Mutating a minibinder against a Bacillus helix-turn-helix protein

The target was a helix-turn-helix domain containing protein from Bacillus, or possibly one domain of it: MAKLLTPLQVENNTIAAQNRKYMKHSRRNLYIALEEANLVFDESEVTYFRELWNGGANIIEIAKQMGRHQNEIAVLIIDQADQMKI

The starting binder was: SNLSSPLDIQRALIREFAQAREAGDEESVERYATYIAALARGMGAEDFIRKFREAAANPETTEEDFLEIEEEMAEEFREMEAFAESLLAQQ

Here is the predicted structure of the unmutated complex.
Amino acid sequence: MAKLLTPLQVENNTIAAQNRKYMKHSRRNLYIALEEANLVFDESEVTYFRELWNGGANIIEIAKQMGRHQNEIAVLIIDQADQMKI
Amino acid sequence: SNLSSPLDIQRALIREFAQAREAGDEESVERYATYIAALARGMGAEDFIRKFREAAANPETTEEDFLEIEEEMAEEFREMEAFAESLLAQQ
Repeated sequence: MAKLLTPLQVENNTIAAQNRKYMKHSRRNLYIALEEANLVFDESEVTYFRELWNGGANIIEIAKQMGRHQNEIAVLIIDQADQMKI
Repeated sequence: SNLSSPLDIQRALIREFAQAREAGDEESVERYATYIAALARGMGAEDFIRKFREAAANPETTEEDFLEIEEEMAEEFREMEAFAESLLAQQ
């Protein structure tokens, strides 16, 4: 049976696709920040991130443990701080 | 790869923070300050957080001043990156 995407994964994939289309057709000379980043996280990854963060790990250690780029972890830090979950 | 470093993200946040402050956009000022502090903690830069907040309390502090404080933190983070890279090279 094919794995179903979570609602968050569906929303993030949709937002990313819409942003790429908008940037391509709406403006010229656009810069797309973090274009190569994968900003879709499973809920288990976010839980693991908070465990590492609460344990005092820095961004280099978290990125290594999660198998993610430091910039993806930087965005996750901002997102989780925005939601007051860290 | 094509990804920016966390330092590029922090500098961008600081520029947005400074511009929001100049515009009197208090909601954005608080939001960006929160992001800056969280990212700095993740980068191991607790002293930067203190210095940033002290500078932000001074209404005469400019964008250039904030970026100068960040450059000190950036040097410390680059040293952390270099050390981490040297450990991988030994494997």

All structures and mutation effects came from a model's predictions, not from measurement.

Trial 1 changed binder methionine 43 to leucine and glutamate 60 to aspartate. The pair came out ahead in the prediction and became the parent, the design on which further mutations were made. Leu43, in helix 2, only grazed target Ile59, as methionine had, and loop position 60 made no lasting contact either way. Binder Met80 stopped resting against target Asn58. These contacts did not explain the gain.

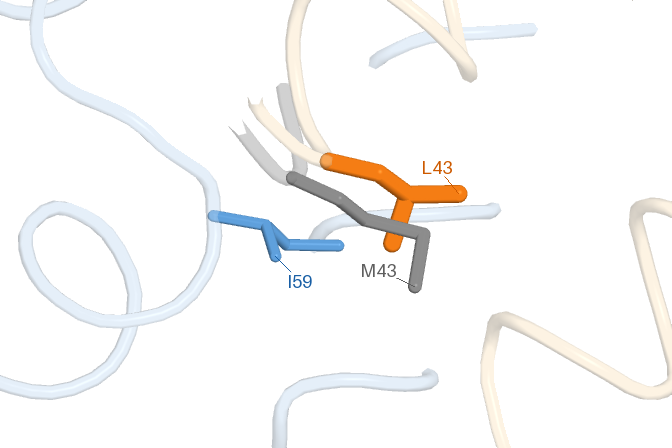
Methionine 43 to leucine beside target Ile59, with the old side chain gray, the new one orange and the target blue. In every panel, a dashed line is a polar contact in that particular model; the discussion ignores those that don't recur across predictions.

Trial 2 changed glycine 42 to alanine, phenylalanine 77 to tyrosine and methionine 80 to serine. The calculation strongly disfavored the set. The binder shifted, though Ala42 kept the backbone hydrogen bond with target Ile59. In helix 4, Tyr77 added a hydrogen bond to target Gln70, but the short Ser80 scarcely reached target Ile60. Uncovering that nonpolar side chain may have contributed to the loss.

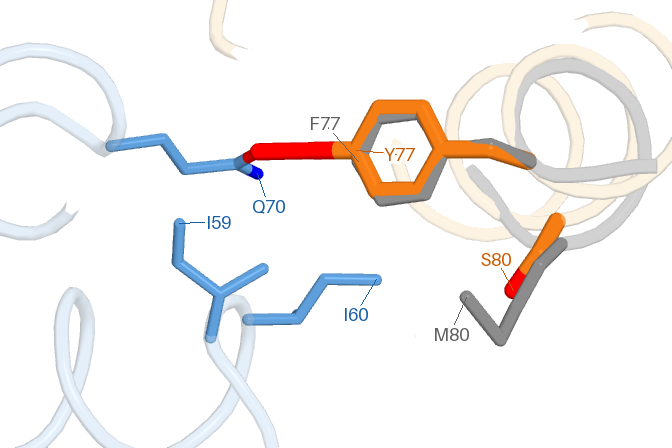
Phenylalanine 77 to tyrosine and methionine 80 to serine near target Ile59, Ile60 and Gln70, with the old binder overlaid on the new pose.

Trial 3 changed proline 6 to glutamine and arginine 41 to glutamine. Predicted binding was far weaker. In the parent, Pro6 of helix 1 nestled against target Ile59, Gln70 and Ala74, while Arg41 of helix 2 lay against target Trp53 and hydrogen-bonded to its backbone. The mutant could not be placed reliably, suggesting that one or both residues anchored the binder.

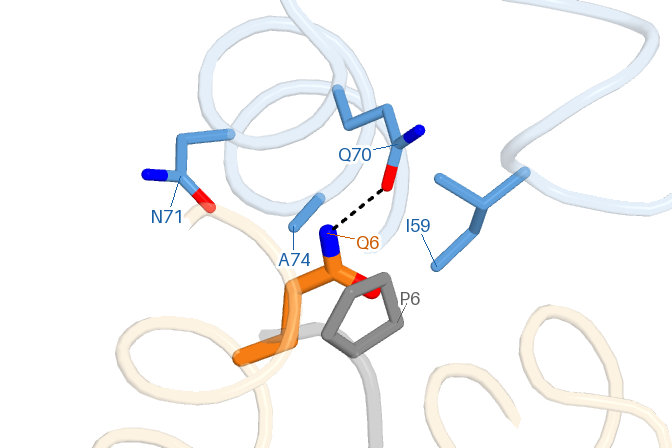
Proline 6 to glutamine, with target Ile59, Gln70, Asn71 and Ala74.

Trial 4 changed serine 5 to histidine, isoleucine 9 to leucine and glutamate 16 to tyrosine, and came out behind in the prediction. Leu9 settled against target Ala74 and Ile78, which isoleucine had only brushed. His5 remained marginal, and Tyr16 lost a faint contact with target Lys3. Closer packing at one position did not ensure a better design.

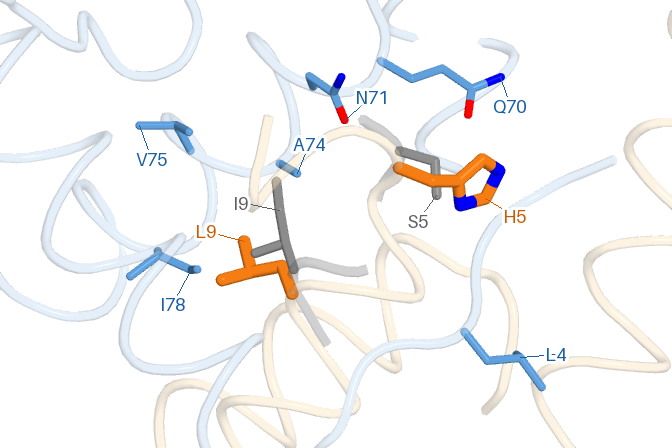
Isoleucine 9 to leucine and serine 5 to histidine near target Gln70, Asn71, Ala74 and Ile78.

Trial 5 changed serine 1 to valine, leucine 3 to phenylalanine and arginine 41 to threonine. By the model, this design was much less likely to bind. Val1 had no stable partner and Phe3 leaned on target Leu34, while the pose moved and binder Ser4 lost its backbone hydrogen bond to target Asn71. Thr41 still touched target Trp53 but no longer bonded to its backbone, plausibly for lack of arginine's reach.

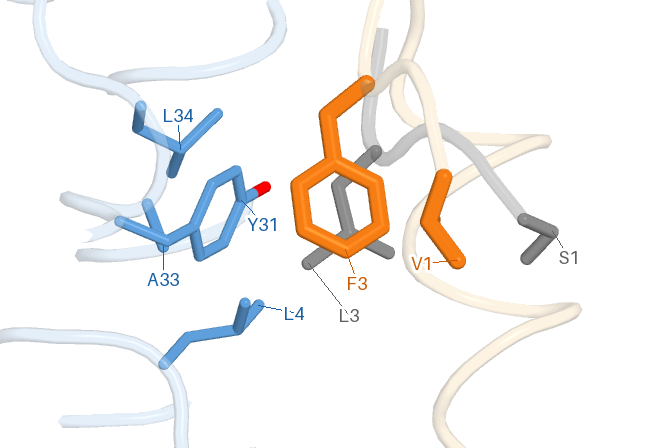
Leucine 3 to phenylalanine and serine 1 to valine near target Leu4, Tyr31 and Leu34.

Trial 6 changed methionine 80 to leucine, glutamate 81 to glutamine and leucine 88 to aspartate, all in helix 4. The calculation favored this design, which became the parent. Positions 80 and 81 still covered target Ile60, and Gln81 gained a hydrogen bond to target Gln70. Asp88 formed a salt bridge with target Lys64, whose positive charge leucine could not complement. Either new polar contact could have helped.

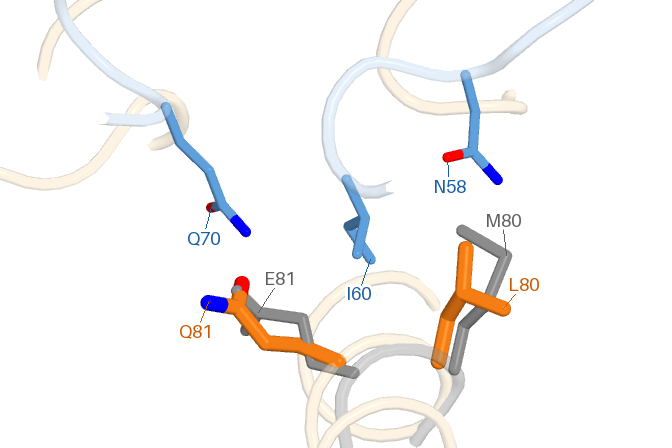
Glutamate 81 to glutamine and methionine 80 to leucine, with target Asn58, Ile60 and Gln70.

Trial 7 changed phenylalanine 77 to tyrosine and glutamine 81 to glutamate. Predicted binding weakened. Tyr77 gained a hydrogen bond to target Gln70 as Glu81 lost one, and the ring no longer lay against target Ile59. Accommodating the hydroxyl may have cost useful nonpolar contact.

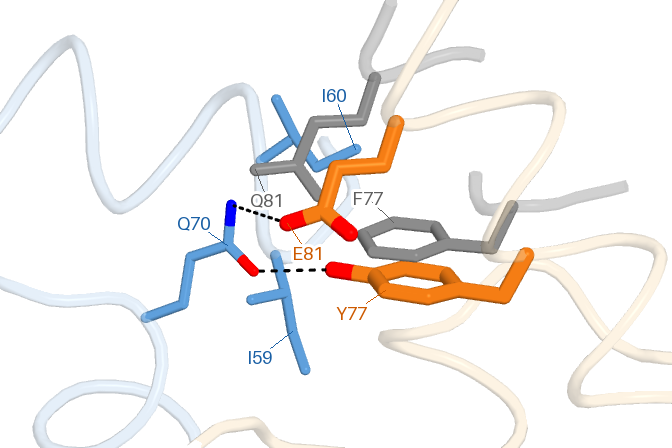
Phenylalanine 77 to tyrosine and glutamine 81 to glutamate beside target Ile59, Ile60 and Gln70.

Trial 8 changed serine 1 to lysine, leucine 80 to valine and glutamine 81 to histidine. It fell far behind in the prediction. Position 1 stayed free of the target, and His81 preserved glutamine's contacts. The shorter Val80 only skimmed target Ile60, making lost packing a plausible cause.

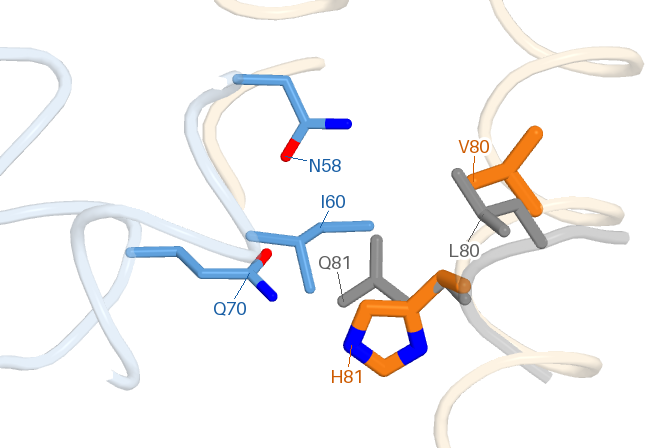
Glutamine 81 to histidine and leucine 80 to valine near target Asn58, Ile60 and Gln70.

Trial 9 changed glutamate 68 to arginine and leucine 80 to methionine. Predicted binding was about the same, so the parent stayed. Position 68 engaged nothing on the target with either charge, and binder Ser4 gained a hydrogen bond to target Asn71. Met80 covered target Ile60 as leucine had, suggesting that the two were interchangeable here.

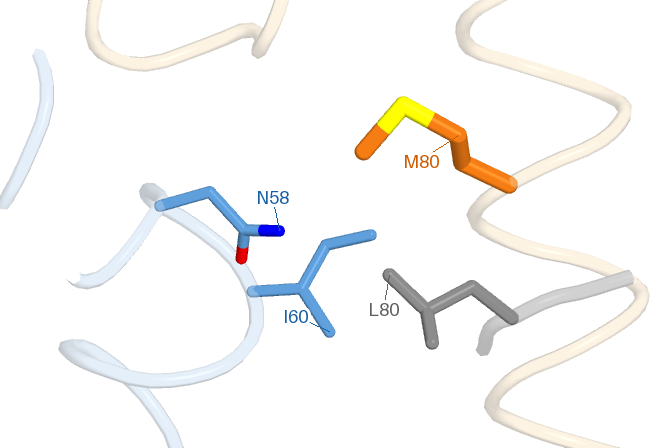
Leucine 80 to methionine beside target Asn58 and Ile60.

Trial 10 changed proline 6 to threonine, alanine 38 to serine and arginine 41 to tryptophan. It was heavily disfavored by the calculation. Thr6 traded proline's packing for hydrogen bonding to target Asn71, which binder Ile9 no longer pressed against. Ser38 remained peripheral, and Trp41 lay against target Trp53 without the backbone bond. New polar contacts apparently could not replace what was lost.

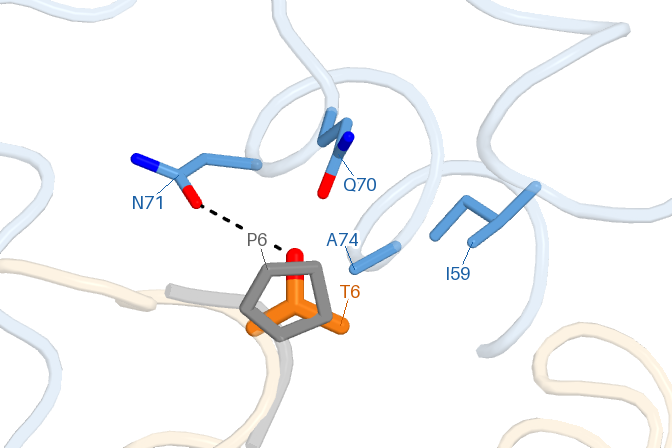
Proline 6 to threonine among target Ile59, Gln70, Asn71 and Ala74.

Trial 11 changed asparagine 2 to tyrosine and leucine 80 to glutamate. It came out roughly level in the prediction and was not kept. Tyr2 gave up a hydrogen bond to target Glu35. Glu80 still rested on target Ile60, presumably through its methylene groups, so reach may have mattered more there than overall hydrophobicity.

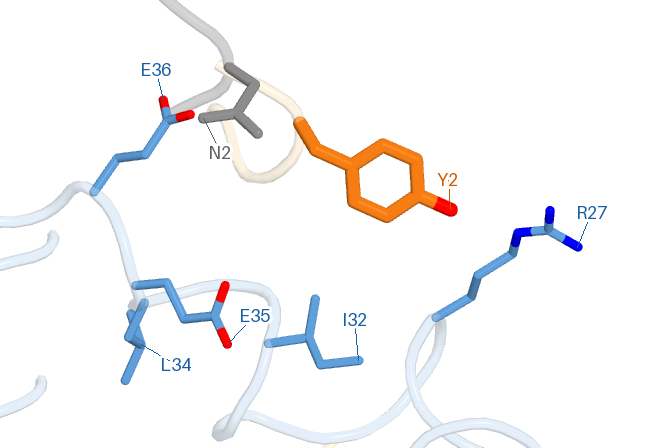
Asparagine 2 to tyrosine near target Ile32, Leu34 and Glu35.

Trial 12 changed glycine 42 to alanine, leucine 80 to serine and glutamine 81 to glutamate. The model made binding far less likely. Ala42 kept its backbone bond and added packing against target Ile59, Glu81 retained the bond to target Gln70, and binder Ser5 gained a backbone bond to target Asn71. The visible loss was again Ser80 falling short of target Ile60, although crowding by alanine's methyl group could not be excluded.

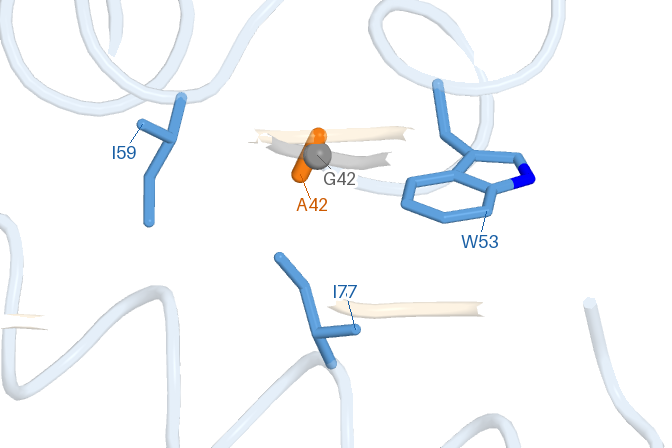
Glycine 42 to alanine, with target Trp53, Ile59 and Ile77.

Trial 13 changed serine 4 to asparagine and alanine 38 to tyrosine. The calculation showed no clear preference, and the parent was retained. Asn4 preserved the backbone hydrogen bond to target Asn71. Where alanine had made only glancing contacts, Tyr38 reached from helix 2 to pack against target Ala81 and Ile86 and bond to the latter's backbone. The contacts did not reveal why this brought no gain.

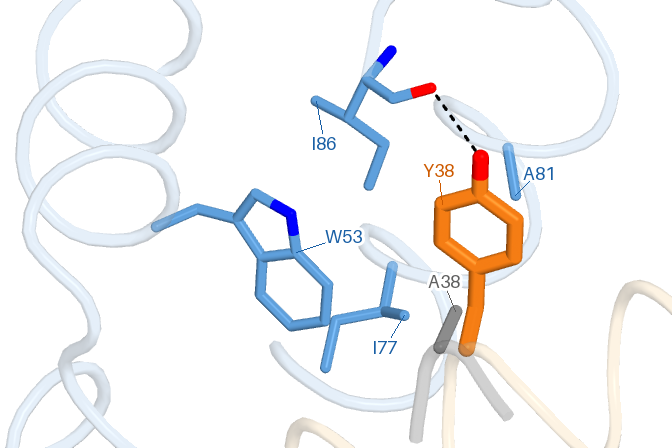
Alanine 38 to tyrosine near target Trp53, Ile77, Ala81 and Ile86.

Trial 14 changed leucine 3 to tyrosine and alanine 84 to valine. Predicted binding hardly moved, leaving the parent in place. Tyr3 left target Leu34 and brushed target Asn71, while Val84 met target Ile60 as alanine had. Both positions seemed tolerant of extra bulk.

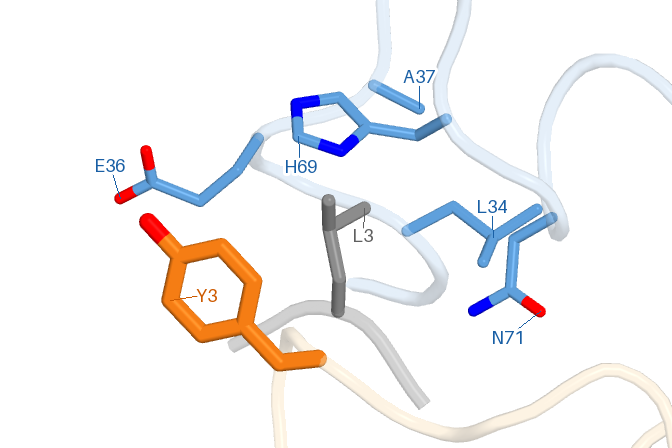
Leucine 3 to tyrosine, with target Leu34 and Asn71.

Trial 15 changed leucine 43 to methionine, glutamine 81 to glutamate and aspartate 88 to leucine, restoring three starting residues. The design came out behind in the prediction. Position 43 still only grazed target Ile59, but Glu81 loosened from target Ile60 and Gln70, and Leu88 lost the salt bridge to target Lys64. This supported a role for those helix 4 contacts without separating them.

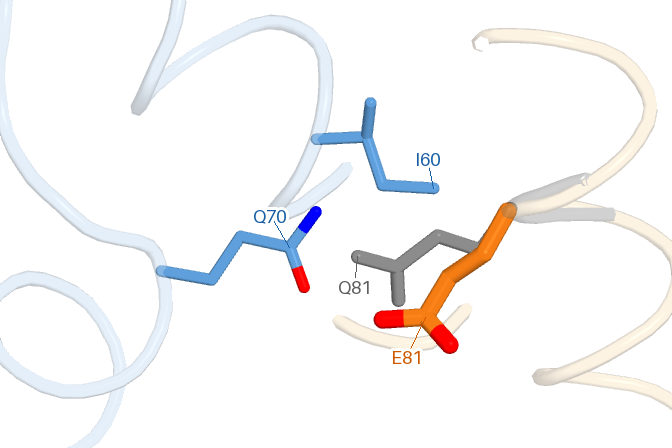
Glutamine 81 to glutamate near target Ile60 and Gln70, with the old binder overlaid on the new pose.

Trial 16 changed leucine 3 to phenylalanine, alanine 33 to isoleucine and glutamine 81 to arginine. By the model, it was about as likely to bind as the parent, which stayed. In a shifted pose, Phe3 maintained contact with target Leu34 and position 33 remained off the interface. Arg81 covered target Ile60 without bonding to target Gln70, suggesting that this bond was dispensable.

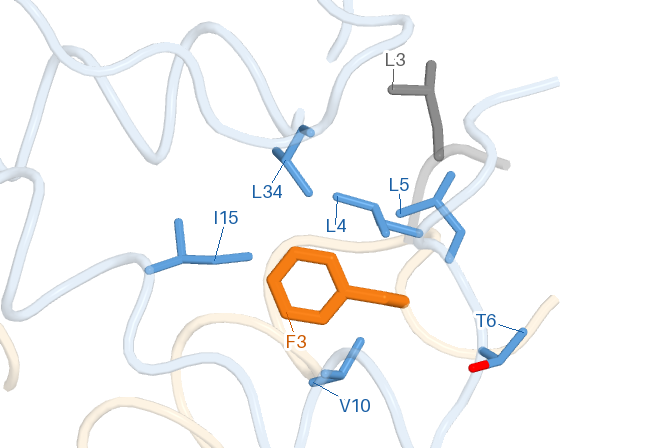
Leucine 3 to phenylalanine near target Leu4, Leu5 and Leu34, with the old binder overlaid on the new pose.

The best design overall came from trial 6. It carried Leu43, Asp60, Leu80, Gln81 and Asp88, and its predicted binding was stronger than that of the starting binder: SNLSSPLDIQRALIREFAQAREAGDEESVERYATYIAALARGLGAEDFIRKFREAAANPDTTEEDFLEIEEEMAEEFRELQAFAESLDAQQ

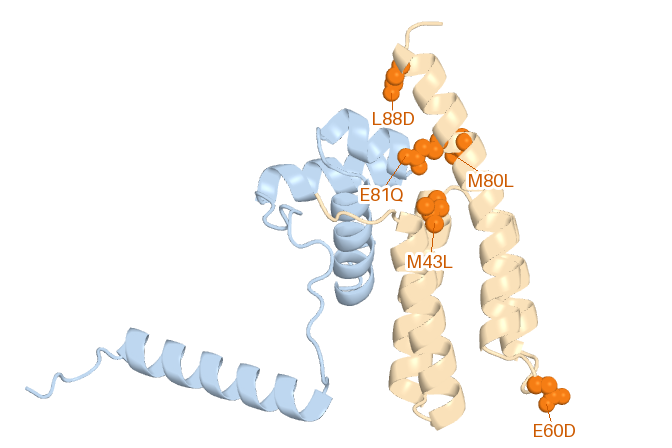
The final complex, with the target pale blue, the binder pale orange and the mutated side chains as orange spheres.

For this target, the predictions favored keeping binder Pro6 against target Ile59, Gln70 and Ala74, and binder Arg41, a long hydrogen-bond donor, against target Trp53. Every design replacing either fell far behind, as did those replacing binder Gly42, though always alongside other mutations. Binder Tyr35, against target Ile78 and Asp82, and Leu39, against target Ala74, also formed the interface but were never varied.

Along binder helix 4, the predictions favored Phe77 over target Ile59 and Ile60, a side chain at 80 long enough to reach target Ile60, glutamine or arginine at 81, and aspartate at 88 facing target Lys64. They disfavored combinations containing serine or valine at 80, tyrosine at 77, or glutamate or histidine at 81. Designs that gave up packing on target Ile59 or Ile60 fared poorly in the calculation even when they gained hydrogen bonds.